The target was a bacterial protein of the SMI1/KNR4 family. Its binding site combined an acidic helical face with neighboring strands and loops that offered both polar and hydrophobic side chains.

Target sequence: MDFEQLKETLPDAKPQTFLQAILSQPQEEDAELTFSEEIDEQFVENCKFLASPETISETDVEHWREQEFLVVAQSLDGDYLAGTLEQTFVIPSSLYKEDIEQFDKQLIDFFIAYENKEITSAILPKEL

Starting antibody Fv: VH: QVQLQESGPGLVKPSETLSLTCTVSGFSVTKHQLHWVRQAPGKGLEWLGVIFQNGITAYNTPFTSRLTISVDTSKNQFSLKLSSVTAADTAVYYCARLGHHGLSHWGQGTLVTVSS VL: EIVLTQSPDFQSVTPKEKVTITCRASQSVRSFLHWYQQKPDQSPKLLIKHASESVSGIPSRFSGSGSGTDFTLTINSLEAEDAATYYCQQSFRYPYTFGQGTKLEIK

Computed backbone of the complex, before any changes:
Amino acid sequence: MDFEQLKETLPDAKPQTFLQAILSQPQEEDAELTFSEEIDEQFVENCKFLASPETISETDVEHWREQEFLVVAQSLDGDYLAGTLEQTFVIPSSLYKEDIEQFDKQLIDFFIAYENKEITSAILPKEL
Amino acid sequence: QVQLQESGPGLVKPSETLSLTCTVSGFSVTKHQLHWVRQAPGKGLEWLGVIFQNGITAYNTPFTSRLTISVDTSKNQFSLKLSSVTAADTAVYYCARLGHHGLSHWGQGTLVTVSS
Amino acid sequence: EIVLTQSPDFQSVTPKEKVTITCRASQSVRSFLHWYQQKPDQSPKLLIKHASESVSGIPSRFSGSGSGTDFTLTINSLEAEDAATYYCQQSFRYPYTFGQGTKLEIK
């Protein structure tokens, strides 16, 4: 509901634009997702610490940055939500690559579809 | 109601393996990040490691060769094994669950003494 | 690893007074800094999360402030039951680290 109204205000598909629009609104203490500019930096630090052949590497992030990849939110359980110009990524807190969920939807369209129960995630809670 | 409780032997001999279990209730061990933290007597808190929802682990650097954290989903438990212990491993051991920022739920702690 | 340094290590305090405890990080932890209270023979209890966010069930006299490297825990009107050791902890990067603790005793 709120995401459909938010979509009307977005001037482009950039994840940074989406994040700024969300941050203009208050967040509830017990919300399932926390949005923050700081989570992307924490995510990169965790990629360095958890580095292994099976986890997301700095090289993977560099490649995704070509499409403006940005981590925009974190769940109560520490899992990440990220977007590119064309896709949404749901990333487990372990950074295990084979558990990443990719959706061919911009962030705003992902949230609209998720709230309408048109898509599901094994990582995120059913209700956001 | 979310609860965590540590159990295991209170006395371990040097060079042996310290083994602890955290029994949880009110949530599933497969749904949350689960952490171990210890506190030597009269000292501060030291983070040992985490087991993620998918069973992957990460350990604090000094413990990477000695520490194993694992889960038993059928018993809704997770555990810690610390090999080759010395007197420096004497501490109260806590299991904890990550909340939305910070470790929101803790066990009561169990003292493990390493002594011959 | 990120070192957290608390000040003071120890403070003897009078009920009803305002108490401040500081935590300084060796490098920026953004707002990923949390505060815990630990009473004797008890486990730590989360007081303040994400620098300044409240925790359900914690008295409103506890508040947190700061970002980056400098953080403060404030107890606005100290009560006798607040005698405890207080720890800051960062979660910006692994390994998670804690400050050395600040012990508050009642005069």

Antibody residues are marked HC (heavy chain) or LC (light chain) and numbered sequentially along each chain; unmarked residues belong to the target. All structures and binding effects were computed, and none was tested by experiment.

At the outset, the LC lay against the target helix bearing Glu38, Glu41, Gln42 and Glu45, while the HC engaged the loops around Asp77 and Ser93. Each step began from the best design so far, called the parent sequence.

The first step combined HC Asn54→Ser/Tyr59→Leu with LC Val55→Thr/Tyr94→Asp. HC Asn54 had hydrogen-bonded to Ser94 and Asp99, HC Tyr59 had grazed Phe49, and LC Tyr94 had rested on Asn46 and Phe49; LC Val55 had no stable contact. Predicted binding was greatly reduced, and no reliable complex emerged. Placing a carboxylate against Phe49 may have been costly, although the mutations were not tested separately.

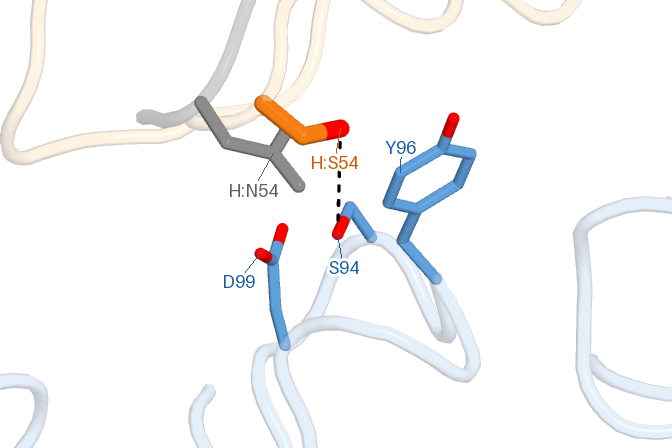
HC Asn54→Ser near Ser94, Tyr96 and Asp99, with the old side chain in gray, the new one in orange and target residues in blue. Only one of the repeated predictions is pictured each time, with dashes for its possible hydrogen bonds; the text counts only contacts that most of the models share.

LC Arg30→Lys altered a residue that lay against Glu38 and formed a salt bridge with Glu41. Predicted binding was essentially unchanged, and the parent sequence was kept. Lysine made the same contacts, suggesting that either long, positive side chain suited this acidic patch.

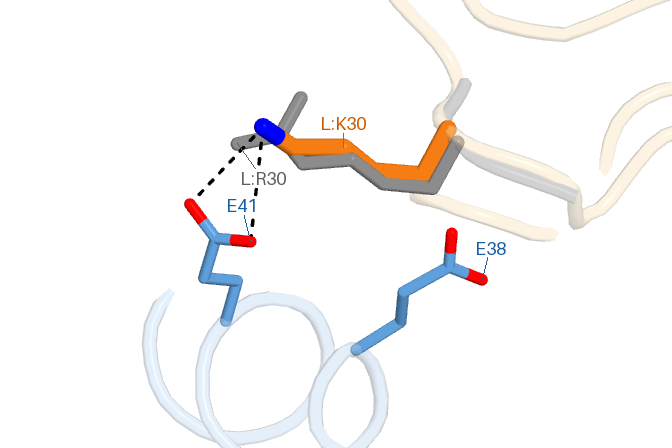
LC Arg30→Lys beside target Glu38 and Glu41.

LC Tyr96→Trp enlarged a CDR-L3 residue with no consistent target contact. Predicted binding improved, and this variant became the parent sequence. Tryptophan also lacked a lasting contact, but HC Gln53 gained a hydrogen bond to Asp79. The benefit was probably indirect, perhaps arising from a shift in how the loops were supported.

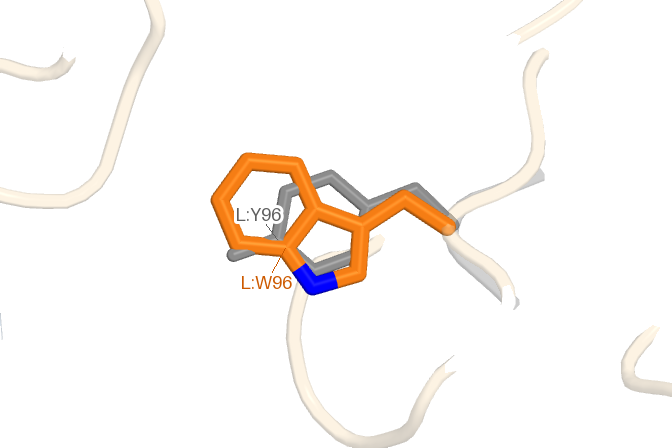
LC Tyr96→Trp, with no target residue near enough to be shown.

Next came HC Gln33→His/Leu98→Lys with LC Phe32→Lys/Pro95→Phe. HC Gln33 had hydrogen-bonded to Ser93 and the Asp77 backbone, and HC Leu98 had leaned on Asp77. LC Phe32 had covered Glu38, Ile39 and Gln42, while LC Pro95 had met Phe49. Predicted binding fell sharply, leaving the antibody without a well-defined placement. Added positive charge apparently could not make up for disturbed packing and hydrogen bonds, even on an acidic surface.

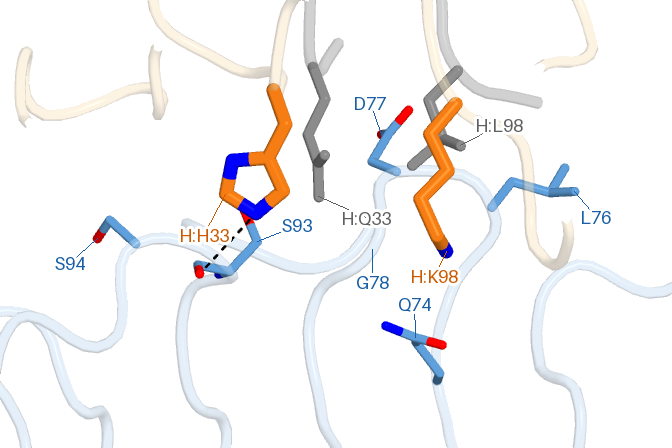
HC Gln33→His/Leu98→Lys near target Leu76, Asp77 and Ser93.

LC Tyr94→Phe removed the hydroxyl from the ring contacting Asn46 and Phe49. The mutation reduced predicted binding and was set aside. Phenylalanine touched the same residues, so the contacts did not explain the loss.

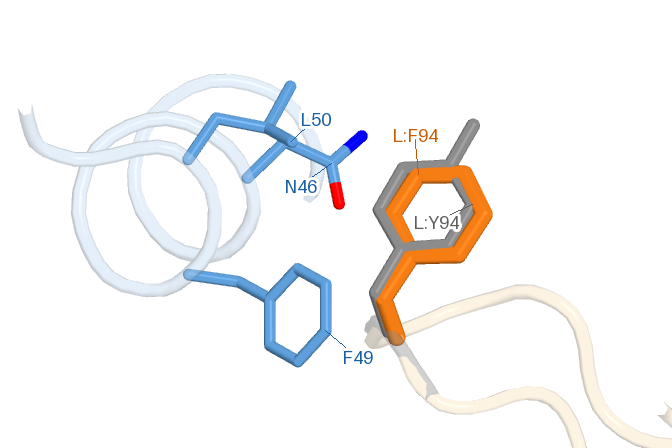
LC Tyr94→Phe beside target Asn46, Phe49 and Leu50.

HC Gln33→Glu/Gln53→Asn/Ile56→Trp was then paired with LC Phe32→Lys. Between them, the HC glutamines had hydrogen-bonded to Asp77, Asp79 and Ser93; HC Ile56 had lain against Ser94 and Tyr96, and LC Phe32 against the helix. A large reduction in predicted binding followed, with no dependable model of the complex. A new negative charge near Asp77 and the loss of the LC ring were both plausible causes.

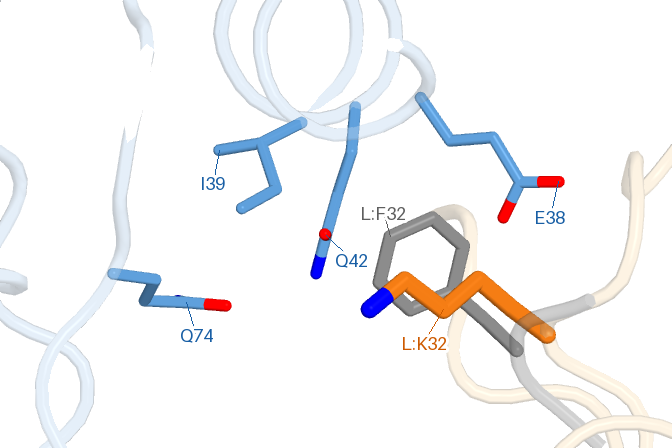
LC Phe32→Lys near target Glu38, Ile39 and Gln42.

Another step joined HC Asn54→Asp/Ile56→Lys/Gly99→Leu with LC Tyr94→Phe. HC Asn54 had bonded to Ser94 and Asp99, HC Ile56 had contacted Ser94 and Tyr96, HC Gly99 had scarcely reached Leu76, and LC Tyr94 had met Asn46 and Phe49. Predicted binding was improved, and all four mutations entered the parent sequence. HC Leu99 now packed against Leu76, while HC Lys56 and LC Phe94 kept their predecessors' partners. HC Asp54 retained the Ser94 bond but sat near the like charge of Asp99. The new hydrophobic contact may have outweighed that repulsion, though no single mutation could be credited, and the LC mutation had been unfavorable alone.

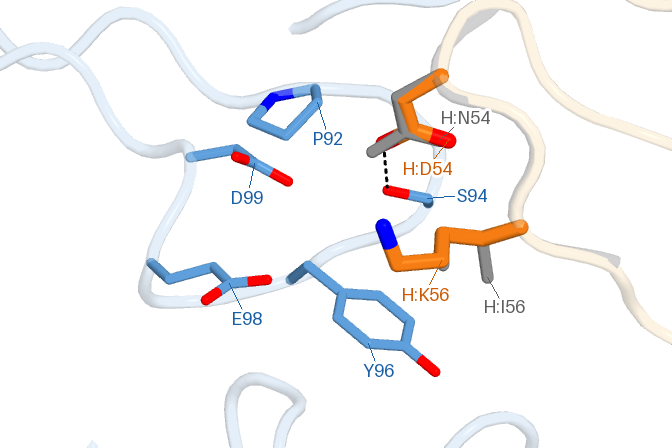
HC Asn54→Asp/Ile56→Lys near target Ser94, Tyr96, Glu98 and Asp99.

In HC Lys31→Leu/Phe52→Met/Lys56→Met/Tyr59→Asp, two positions were peripheral: HC Lys31 had brushed Asp77, and HC Tyr59 had brushed Phe49. HC Phe52 had pressed on Ser93 and Ser94, and HC Lys56 on Ser94 and Tyr96. Predicted binding was reduced. These contacts survived, and HC Met56 also reached Thr55, leaving no obvious cause. Flexible methionine may have fitted less well than the rigid HC ring.

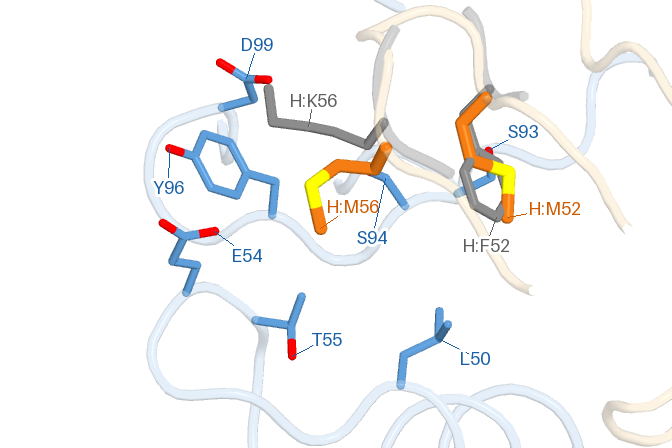
HC Phe52→Met/Lys56→Met near target Thr55, Ser93, Ser94 and Tyr96.

HC Tyr59→Phe/His101→Leu was tested with LC Phe32→His/Ser91→Thr. HC Tyr59 had skimmed Phe49, while HC His101 had hydrogen-bonded to Thr34 and touched Gln74. LC Phe32 had spanned Glu38, Ile39 and Gln42, and the LC Ser91 backbone had bonded to Gln42. Together these mutations reduced predicted binding. LC Thr91 preserved the backbone bond, but HC Phe59 made no persistent contact, HC Leu101 kept only Gln74, and LC His32 kept only Gln42. The thinner contact with Thr34 and the helix probably contributed.

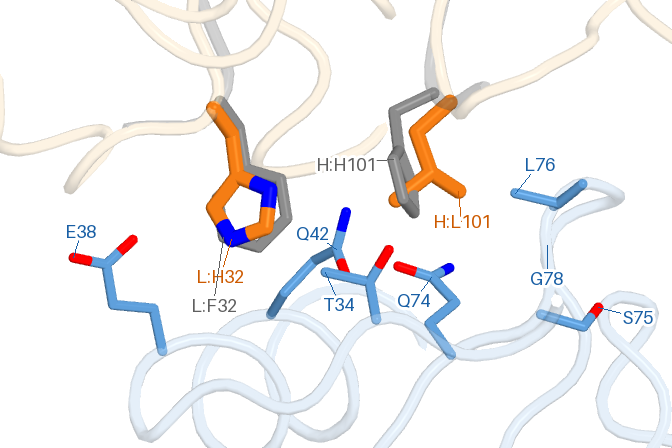
HC His101→Leu and LC Phe32→His near target Thr34, Glu38, Gln42 and Gln74.

HC Lys56→Gly accompanied LC Ser31→Thr/Phe32→His/Phe94→Trp. The HC lysine had rested on Ser94 and Tyr96, LC Ser31 had hydrogen-bonded to Glu38, and the two LC rings had lined the helical face. Predicted binding was much reduced, and new contacts could not be assigned with confidence. Disturbing the packing of both chains at once may have left too little to orient the antibody.

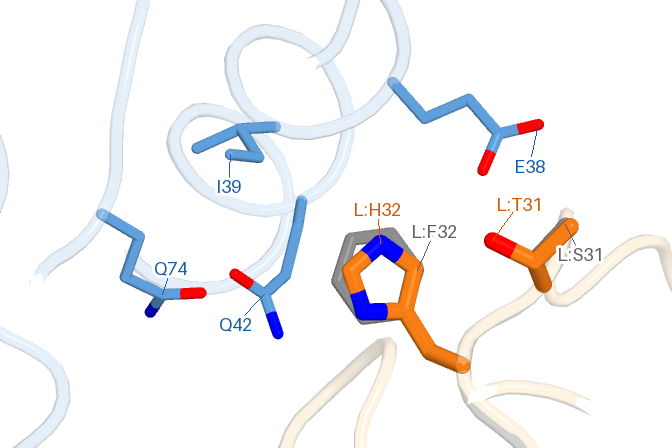
LC Ser31→Thr/Phe32→His overlaid on the parent's pose, near target Glu38, Ile39 and Gln42.

HC Gln53→Lys replaced a hydrogen-bond partner of Asp79, Ser93 and the Asp77 backbone. Predicted binding stayed about the same, so glutamine was retained. Lysine lay against Asp77, formed a salt bridge with Asp79 and bonded to the Ile123 backbone, apparently trading one set of polar interactions for another of similar value.

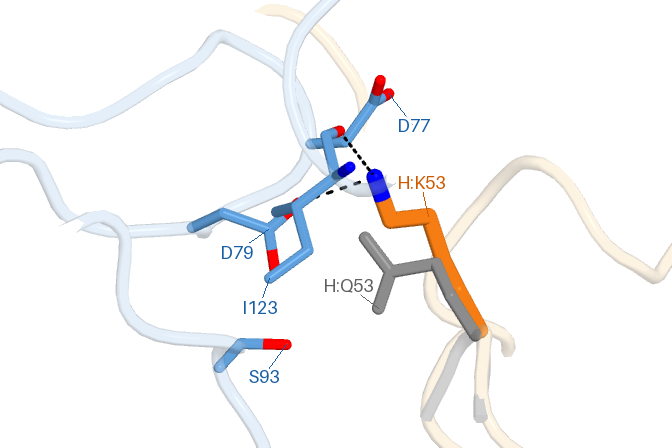
HC Gln53→Lys among target Asp77, Asp79, Ser93 and Ile123.

LC Phe32→Val changed only the residue spanning Glu38, Ile39 and Gln42. The result was reduced predicted binding. Valine reached Glu38 alone, suggesting that hydrophobicity was insufficient without the breadth of the ring.

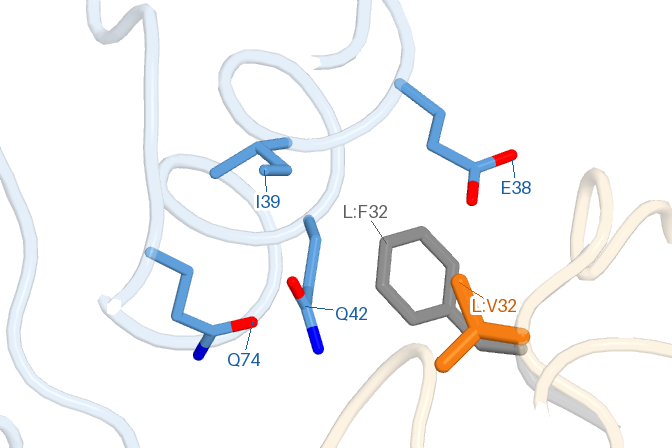
LC Phe32→Val beside target Glu38, Ile39 and Gln42.

HC Tyr59→Phe was next combined with LC Arg30→Ser/Ser91→Leu/Arg93→Phe. The HC tyrosine had lightly touched Phe49, the LC arginines had formed salt bridges with Glu41 and Glu45, and the LC Ser91 backbone had bonded to Gln42. Predicted binding declined. HC Phe59 still grazed Phe49, LC Ser30 bonded to Glu38, and LC Phe93 lay on Gln42 and Glu45, but both salt bridges and the Gln42 bond disappeared. Elsewhere, HC His101 and LC Ser28 gained hydrogen bonds, while HC His32 and HC Gln53 lost theirs to the Asp77 region. The new interactions seemingly did not repay those losses.

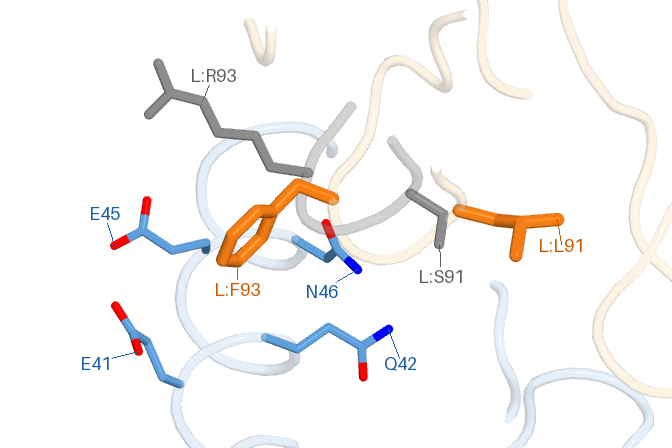
LC Ser91→Leu/Arg93→Phe near target Glu41, Gln42 and Glu45.

HC Phe52→Ile/Asp54→Thr/Lys56→Arg was introduced with LC Phe32→His. The original HC residues had collectively engaged Ser93, Ser94 and Tyr96, while the LC ring had covered the helix. Predicted binding dropped steeply, and the antibody's position became uncertain. Replacing a phenylalanine on each chain may have overwhelmed any relief of the repulsion near Asp99.

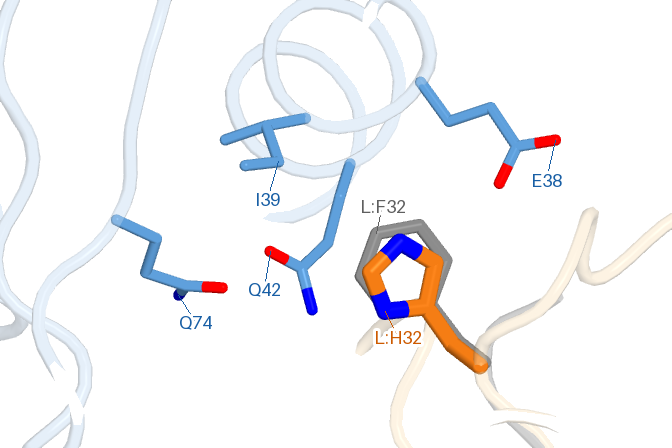
LC Phe32→His superimposed on the parent's pose, beside target Glu38, Ile39 and Gln42.

LC Phe92→Arg put a positive charge where a ring had lain across Glu41, Gln42 and Glu45. This single mutation greatly reduced predicted binding. The antibody adopted a different pose, in which the arginine found no stable partner. Despite its acidity, this part of the helix appeared to need a flat packing surface more than another charge.

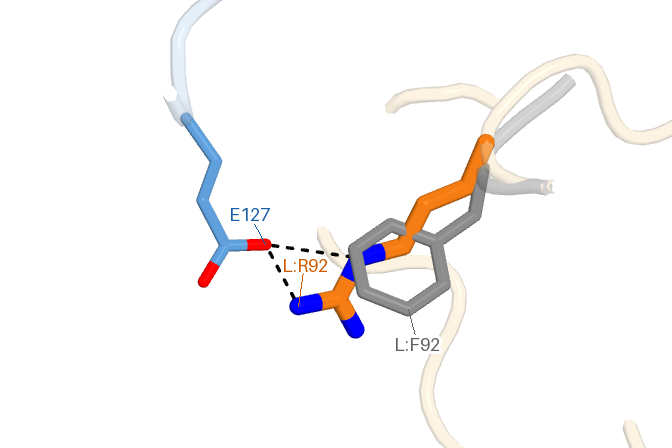
LC Phe92→Arg near target Glu127, with the parent antibody overlaid on the variant's pose.

The best design therefore carried HC Asn54→Asp/Ile56→Lys/Gly99→Leu and LC Tyr94→Phe/Tyr96→Trp. Its predicted binding was greatly improved over the start, and its interface was modeled with confidence.

Final sequence: VH: QVQLQESGPGLVKPSETLSLTCTVSGFSVTKHQLHWVRQAPGKGLEWLGVIFQDGKTAYNTPFTSRLTISVDTSKNQFSLKLSSVTAADTAVYYCARLLHHGLSHWGQGTLVTVSS VL: EIVLTQSPDFQSVTPKEKVTITCRASQSVRSFLHWYQQKPDQSPKLLIKHASESVSGIPSRFSGSGSGTDFTLTINSLEAEDAATYYCQQSFRFPWTFGQGTKLEIK

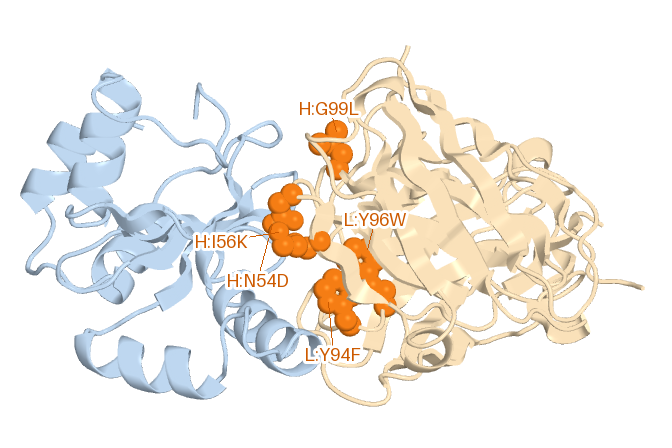
The final complex, with the target in pale blue, the antibody in pale orange and the mutated side chains as orange spheres.

Along the target helix, the predictions favored broad aromatic rings at LC 32 and LC 92, flanked by positive side chains at LC 30 and LC 93 facing Glu41 and Glu45. Arginine or lysine served at LC 30, and tryptophan was preferred to tyrosine at LC 96. Across the loops and strands, the favored design used polar residues at HC 32, HC 33 and HC 53 to engage Asp77, Asp79 and Ser93, with lysine tolerated at HC 53. Grouped mutations gave less direct support for phenylalanine at HC 52, leucine at HC 99 against Leu76, and histidine at HC 101 against Thr34. The predictions argued against shrinking the ring at LC 32, giving up both LC salt bridges, or replacing a well-packed aromatic residue with a positive one merely because the target was acidic.